Scientist: The target is a YezG family immunity protein from Bombella, possibly one domain of it: MLSFMKRREIMDALYGAMLSSIEGDFDKAECEFSYETSEDRSYSVGSSFHYELDGKIFHCPLAEQALGQVSVAVPALHKLMQESGQGNWDKFTMTFPKDGSVSLKFHNV

The starting nanobody, numbered sequentially along its chain, is: DVQLVESGGGLVQPGGSLRLSCAASESSFSDYIMAWYRQGPGEQRELVAVIFPDGDAFYADSVKGRFTISRDNAKNMVYLLMSNLRPEDTAVYYCNRDFGGPWGQGTQVTVSS

Folding the sequences together gives this model.
Amino acid sequence: MLSFMKRREIMDALYGAMLSSIEGDFDKAECEFSYETSEDRSYSVGSSFHYELDGKIFHCPLAEQALGQVSVAVPALHKLMQESGQGNWDKFTMTFPKDGSVSLKFHNV
Amino acid sequence: DVQLVESGGGLVQPGGSLRLSCAASESSFSDYIMAWYRQGPGEQRELVAVIFPDGDAFYADSVKGRFTISRDNAKNMVYLLMSNLRPEDTAVYYCNRDFGGPWGQGTQVTVSS
């Protein structure tokens, strides 16, 4: 079973990946993470990232150096939530304003 | 903190097999998510396989059906059994815990005829 502290570490890794992908200032950041598994135990993680600044929206990829940690953090969150009976999602959206709390929205299958 | 030492790399022919080992120096190993990564010449480091504390394991599409990650929590070891190796598997292979951290030296795998 995953340790109870792992959820915070997962959130920190995802938050850090999004922050490291923004050059300069921002008002709000949002990333939709997707997780797919196959019967042969292969998996893939997708991301759709954007941030806003002064009413303008900037769509960009997550920083390449952050993709490794995202590739572990997303399946880890999925496993943690399944172990605690908290859903069966295939994607979720992480959103945070520059000066506010992180929010998560899950898309159950 | 935790020291991770990769070993078992070498020169192997296409179609061959090789088993990599990752030794952890700390006794709390059983709580970690462990992963193998690889970095080819001029490429970014990419995830190869991940294994959870309970032994549940998942693989990148590029190695599915050919590689097997395993762990021995009693010995603080993670393994990567690589079968049917191809030239494109040539890379330095690294293990790491959870979501990254200081990287070791890695172990070189070269697949060449």

Colleague: All the structures and outcomes here come from model predictions, and none is an experimental measurement.

Scientist: What happens with D54G and F99V in the nanobody?

Colleague: This design is expected to be a much weaker binder. In the starting complex, D54 in CDR2 forms a salt bridge with target K79, while F99 in CDR3 lies against the target's helices at E9, I10, A13, V72, A73 and A76. Glycine removes the charge and valine covers far less surface. Either could matter, and the variant has no reliable placement on the target.

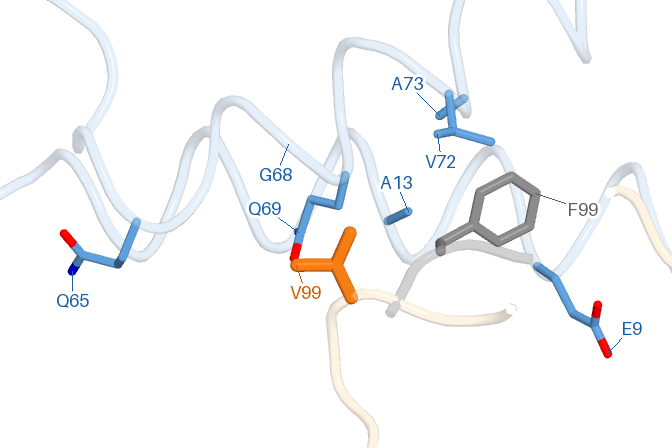
F99V laid onto the parent pose near target E9, A13, V72 and A73, with the old side chain gray, the new one orange and target residues blue. These views use one predicted model apiece and draw its polar contacts as dashes; a bond that most other predictions lack is treated as absent in the text.

Scientist: And I33Q with D56T?

Colleague: Predicted binding is greatly reduced. I33 in CDR1 makes a hydrophobic contact with target L2, and D56 in CDR2 pairs with both target R41 and K79. Glutamine is a polar partner for leucine, and neutral threonine cannot form salt bridges. Both are plausible costs, though no dependable complex emerges to distinguish them.

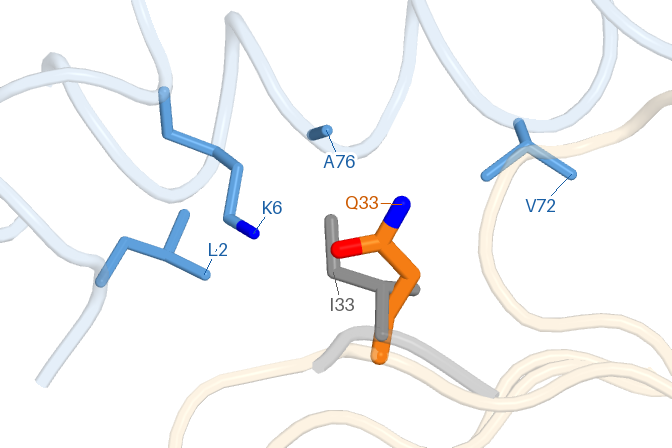
I33Q overlaid on the parent pose, with target L2, K6, V72 and A76.

Scientist: What about F99Y alone?

Colleague: The predicted effect is strongly negative, and the binding arrangement becomes uncertain. Tyrosine keeps the ring and adds only a hydroxyl. My inference is that the largely nonpolar patch around target I10, A13, V72 and A73 has little room for that group, or no suitable hydrogen-bond partner.

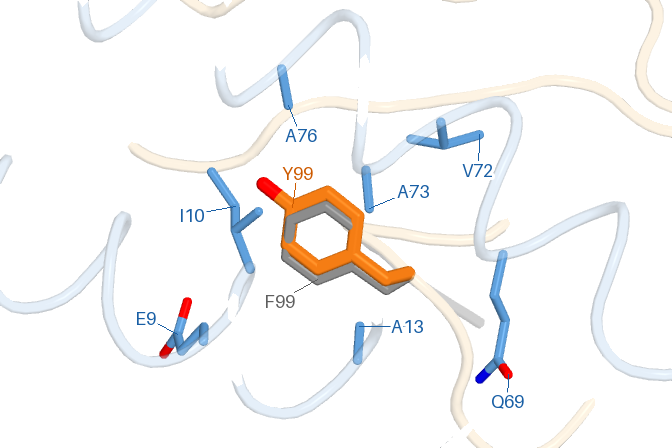
F99Y among target I10, A13, V72, A73 and A76.

Scientist: How does D56S with D98Y fare?

Colleague: It is expected to reduce affinity sharply. D98 in CDR3 normally forms a salt bridge with target K6, despite lying near the like-charged target E9. The replacements remove that charge along with the one D56 offers target R41 and K79. Losing these pairings may explain the result, but there is no trustworthy pose to inspect.

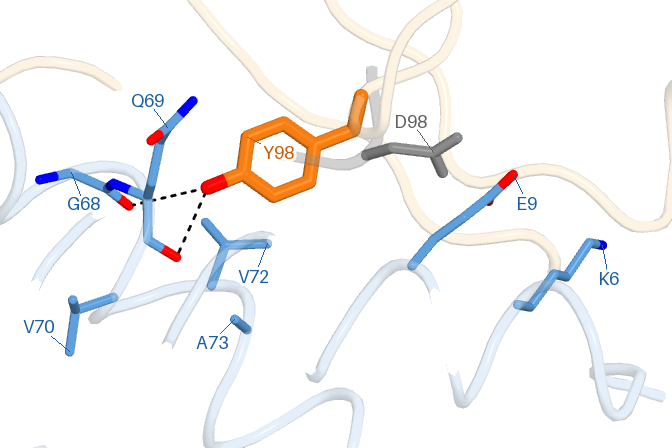
D98Y with target K6, E9, Q69 and V72.

Scientist: Suppose we take Y32M and A57T.

Colleague: That design is expected to be a weaker binder. Y32 in CDR1 only grazes target K6, and methionine finds no consistent partner. In CDR2, A57 has a backbone hydrogen bond to target R41, whereas threonine just brushes R41, S42 and Y43. The binder's L47 and V50 also lose target Y43, and its F58 loses target T37. This suggests a looser fit along the target strand, though either replacement could be responsible.

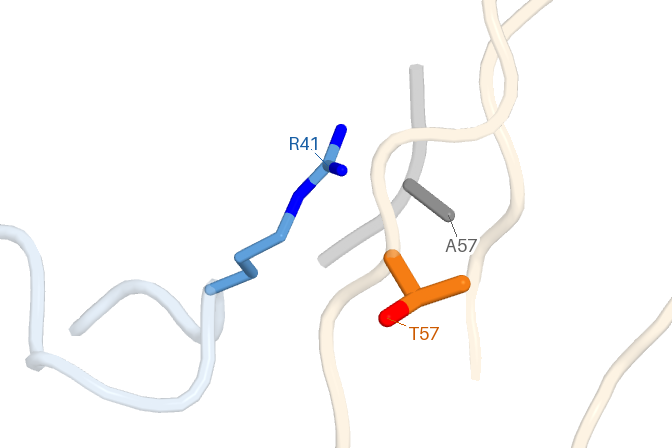
A57T beside target R41.

Scientist: What do F52H and D98I do?

Colleague: Predicted binding is reduced. F52 in CDR2 rests against target L2, P75, A76 and K79. The smaller, more polar histidine keeps only P75 of these, and touches and hydrogen-bonds to target Y43. I98 trades the K6 salt bridge for contact with target V72.

The nanobody shifts, gaining backbone hydrogen bonds to target R41 and Y43, while its framework Y37 loses target G68 and its L47 loses target Y43 and S71. The new bonds apparently do not make up for the losses.

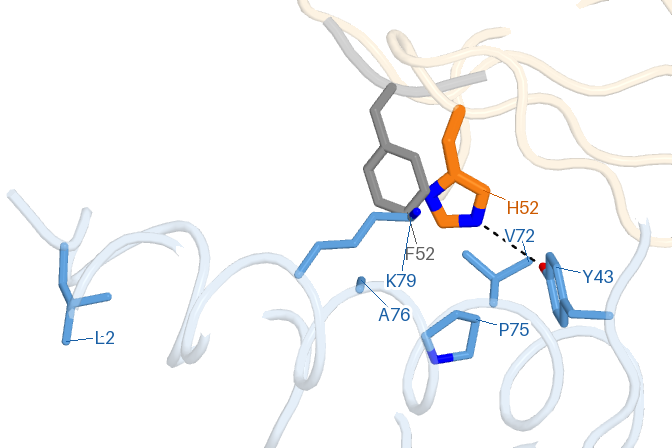
F52H with target L2, Y43, P75, A76 and K79.

Scientist: And P53S together with A57P?

Colleague: The predicted effect is negative, and large. P53 in CDR2 touches target L2, and serine is both less hydrophobic and more flexible. Proline at 57 restricts the backbone and lacks an amide hydrogen, just where A57 bonds to target R41. Either could disturb CDR2, but the complex is too uncertain to show how.

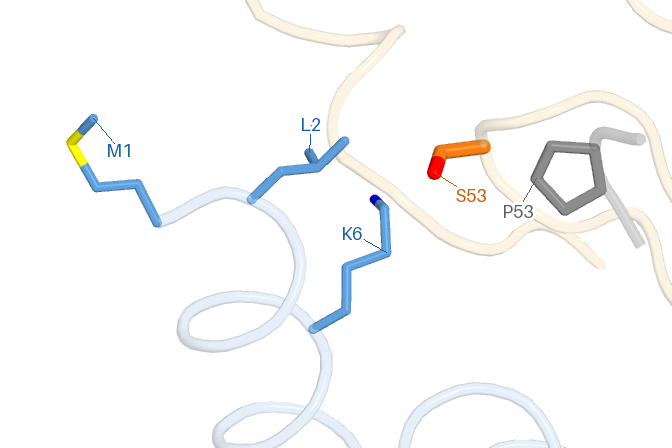
P53S near target M1, L2 and K6.

Scientist: What about A57T paired with F58L?

Colleague: This is expected to enhance affinity. T57 hydrogen-bonds to target R41, where alanine uses its backbone. F58, also in CDR2, contacts target T37, R41 and Y43, while leucine settles against Y43 and P75. Leucine may fit better between strand and helix, but the pair does not separate the two contributions. Both replacements enter the parent sequence.

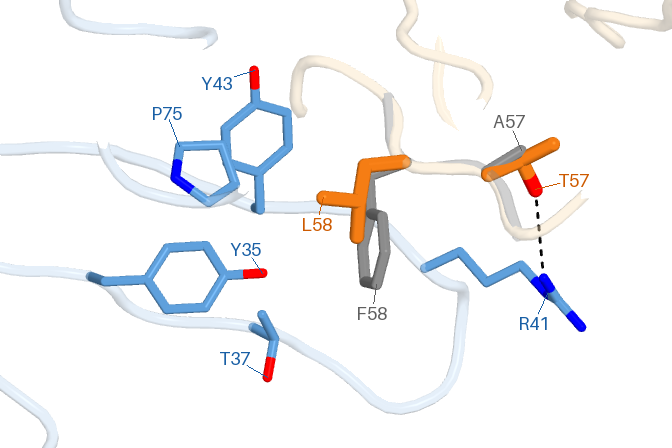
F58L and A57T with target Y35, T37, R41, Y43 and P75.

Scientist: From that parent, what does T57L do?

Colleague: Predicted binding is essentially unchanged. Leucine gives up the hydrogen bond and only skims target R41, and the binder's Y59 loses its packing against that arginine. Those contacts seem to count for little here. The parent sequence keeps T57.

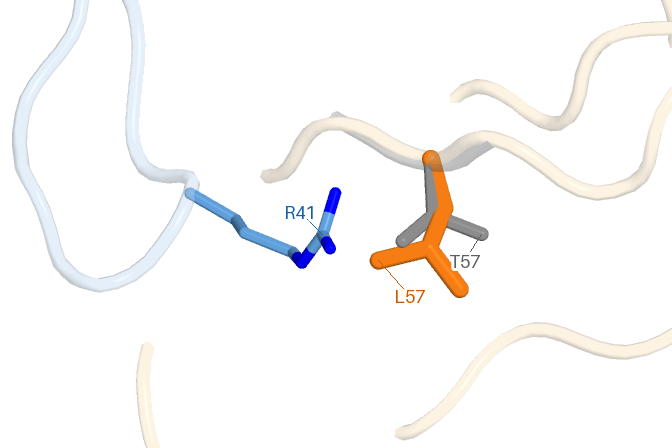
T57L next to target R41.

Scientist: And T57A with Y59H?

Colleague: That design is expected to be a stronger binder. Restoring alanine brings back the backbone hydrogen bond to target R41. H59 in CDR2 drops tyrosine's packing on R41 but retains the backbone-to-backbone bonds with target R41 and Y43, the kind that join neighboring strands.

Nearby, the binder's L58 now touches R41 and its D61 hydrogen-bonds to target S42, although its K64 loses a salt bridge with target D40. The segment may sit more comfortably along the strand. Both replacements carry forward, so the parent sequence differs from the start by F58L and Y59H.

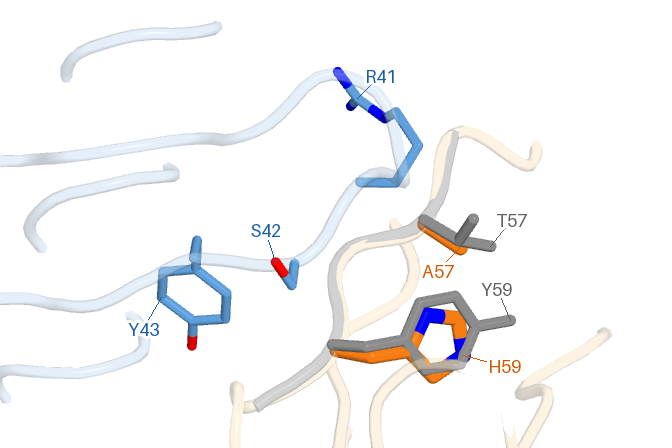
Y59H and T57A alongside target R41, S42 and Y43.

Scientist: How does F99I compare?

Colleague: The predicted effect is negative. Isoleucine still reaches target I10, A13, V72 and A73, but misses E9 and A76. Hydrophobicity alone seems insufficient. Taken with the tyrosine result, this suggests a patch that suits a broad, flat ring without a polar tip.

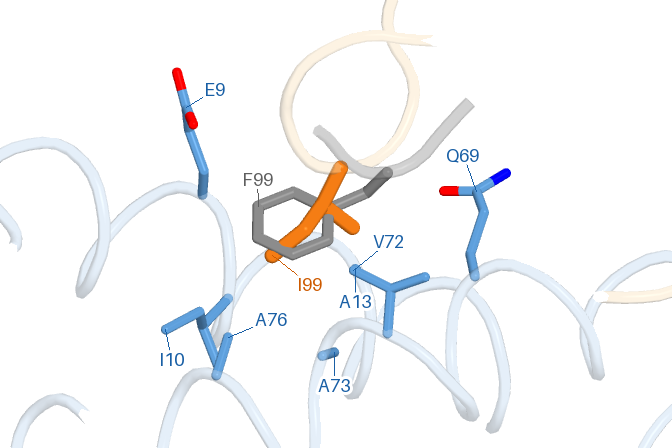
F99I with target E9, I10, A13, V72, A73 and A76.

Scientist: What about D31T and Y32D in CDR1?

Colleague: Affinity is expected to stay about the same. T31 loses the backbone hydrogen bond that D31 makes to target K6, leaving a glancing contact. D32, like the tyrosine, hardly reaches K6, so its charge gains no salt bridge. These positions look peripheral, and neither replacement is kept.

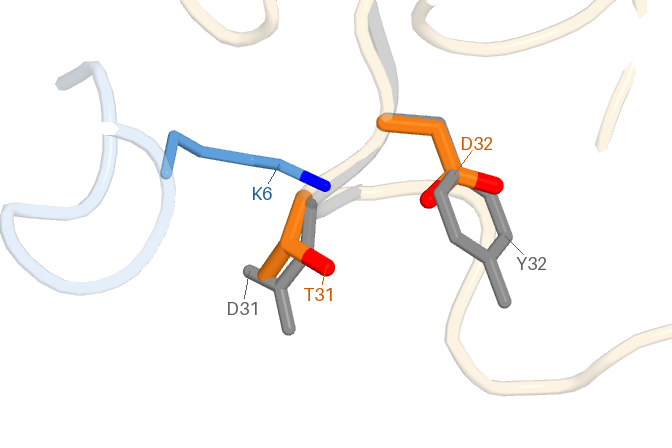
D31T and Y32D near target K6.

Scientist: And F52Y by itself?

Colleague: It is expected to be a far weaker binder. Tyrosine holds on to target A76 and K79 but loses L2 and P75. The hydroxyl probably prevents the ring from seating against those nonpolar residues. Histidine at this position also loses L2, which fits a preference for a wholly nonpolar ring.

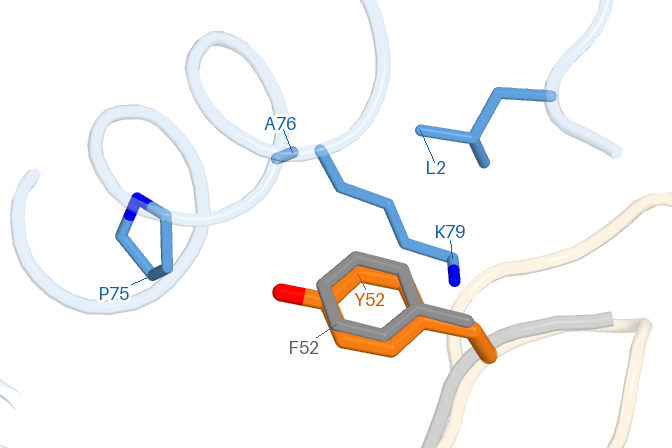
F52Y with target L2, P75, A76 and K79.

Scientist: What is the outcome for D98K and F99L?

Colleague: Predicted binding is severely reduced, with no well-defined complex. Lysine could in principle pair with target E9, but it puts a positive charge where D98 pairs with target K6. Leucine meanwhile removes the ring from the helical patch. Since F99I alone is unfavorable, I cannot pin this on the charge reversal.

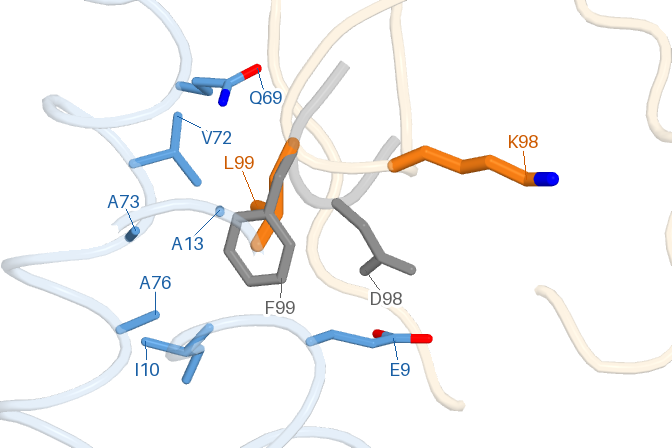
F99L and D98K with target E9, I10, A13, V72 and A76.

Scientist: Take L58H next.

Colleague: This is expected to reduce affinity greatly. In the parent sequence, L58 lies against target R41 and Y43. Histidine brings a rigid, polar ring to a spot that seems to suit nonpolar packing. That remains an inference, as the variant cannot be placed with confidence.

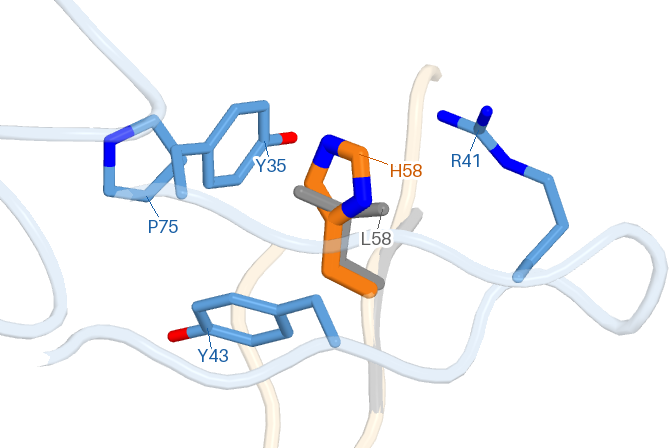
L58H superimposed on the parent pose, with target Y35, R41, Y43 and P75.

Scientist: What about L58Y with D98V?

Colleague: The predicted effect is heavily negative. Y58 keeps target Y43 but exchanges R41 for S71, and V98 touches target V72 instead of pairing with K6. The nanobody moves: its I33, Y37 and Q44 lose packing on target L2, G68 and E64, respectively. New contacts, including binder L47 with target G68 and binder F52 with target Y43, apparently fail to compensate. The D98I design also shifts, hinting that D98 helps set the orientation, though both designs carry a second replacement.

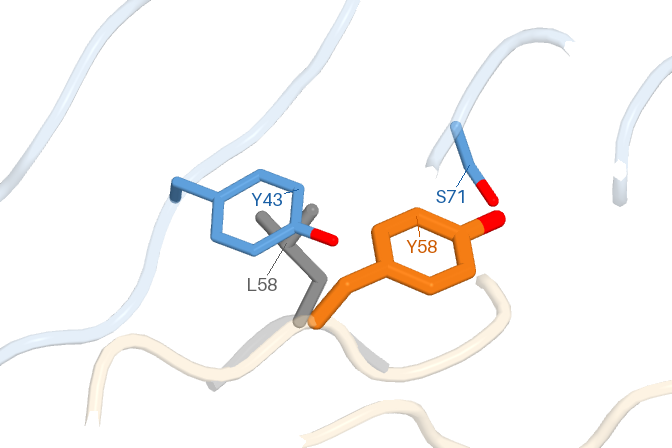
L58Y with target Y43 and S71, the parent binder laid onto the new pose.

Scientist: And L58I?

Colleague: The design is expected to be a much weaker binder. Isoleucine touches target Y43 and P75 rather than R41 and Y43, and the binder's F52 loses target L2. Isoleucine is leucine's size but branches closer to the backbone, which may disturb how CDR2 sits. The contacts alone do not explain so large a drop.

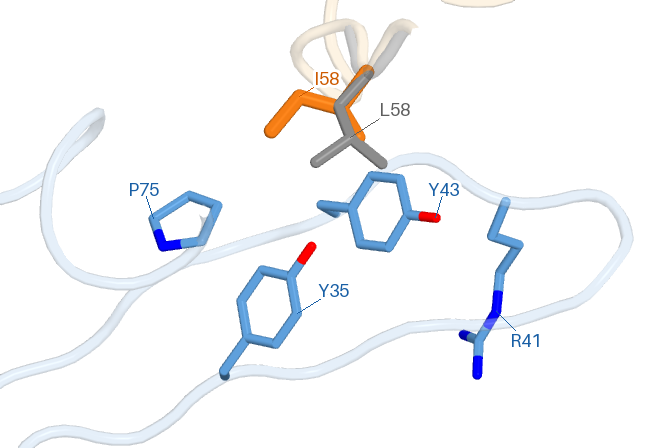
L58I among target Y35, R41, Y43 and P75.

Scientist: What does H59T do?

Colleague: Predicted binding is improved. Threonine keeps both backbone pairings, with target R41 and Y43, and the binder's K64 gains contact with target D40. Tyrosine, histidine and threonine all make those backbone bonds, so a ring is unnecessary for them. Threonine's preference for extended strand conformations may steady the pairing. T59 joins the parent sequence.

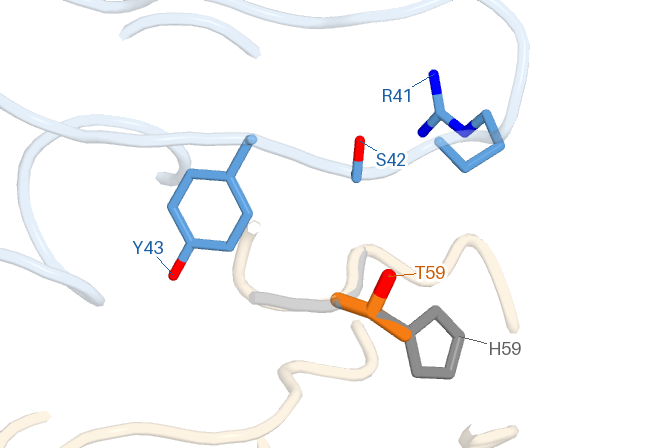
H59T beside target R41, S42 and Y43.

Scientist: And D54Y?

Colleague: It is expected to reduce affinity substantially, and no convincing pose remains. Tyrosine removes a negative charge near target E83, but also sacrifices the salt bridge to target K79 and adds bulk. The glycine-containing design loses this charge too, so I suspect the K79 pairing outweighs any repulsion from E83. D54 stays.

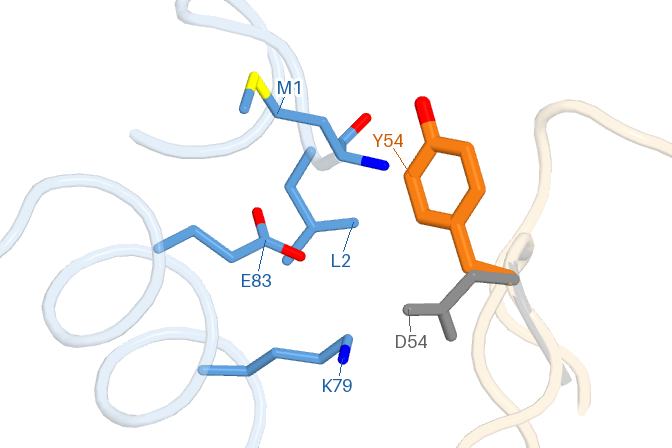
D54Y overlaid on the parent pose, with target M1, L2, K79 and E83.

Scientist: Which design is best overall?

Colleague: The one carrying F58L and Y59T relative to the start. It is expected to be a much stronger binder than the starting nanobody, and its interface is predicted with confidence.

Its sequence is: DVQLVESGGGLVQPGGSLRLSCAASESSFSDYIMAWYRQGPGEQRELVAVIFPDGDALTADSVKGRFTISRDNAKNMVYLLMSNLRPEDTAVYYCNRDFGGPWGQGTQVTVSS

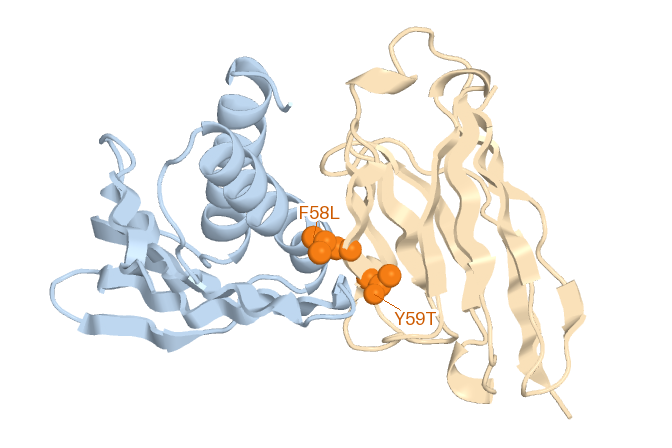
The final complex, with the target pale blue, the binder pale orange and the side chains that differ from the start as orange spheres.

Scientist: So what does this target want from a binder?

Colleague: The predictions favor two phenylalanines against its helices: F99 over target I10, A13, V72, A73 and A76, and F52 against target L2, P75, A76 and K79. Adding a hydroxyl to either is strongly disfavored, and isoleucine falls short at 99.

They also favor keeping the acidic binder residues that meet the target's positive charges: D54 with K79, D56 with R41 and K79, and D98 with K6. Only D54 is replaced alone, so the case for the other two is less direct. The same caution applies to binder I33 and P53, which cover target L2.

Along the target's R41 to Y43 strand, the predictions favor backbone pairing with threonine at binder position 59, and leucine at 58 rather than histidine or isoleucine. Positions 31, 32 and 57 look more tolerant, although proline at 57 is a risk. The binder's framework completes the interface, with Y37, Q44 and L47 against the helix bearing target E64, G68 and S71, and both designs that shift away from this arrangement are predicted to bind more weakly.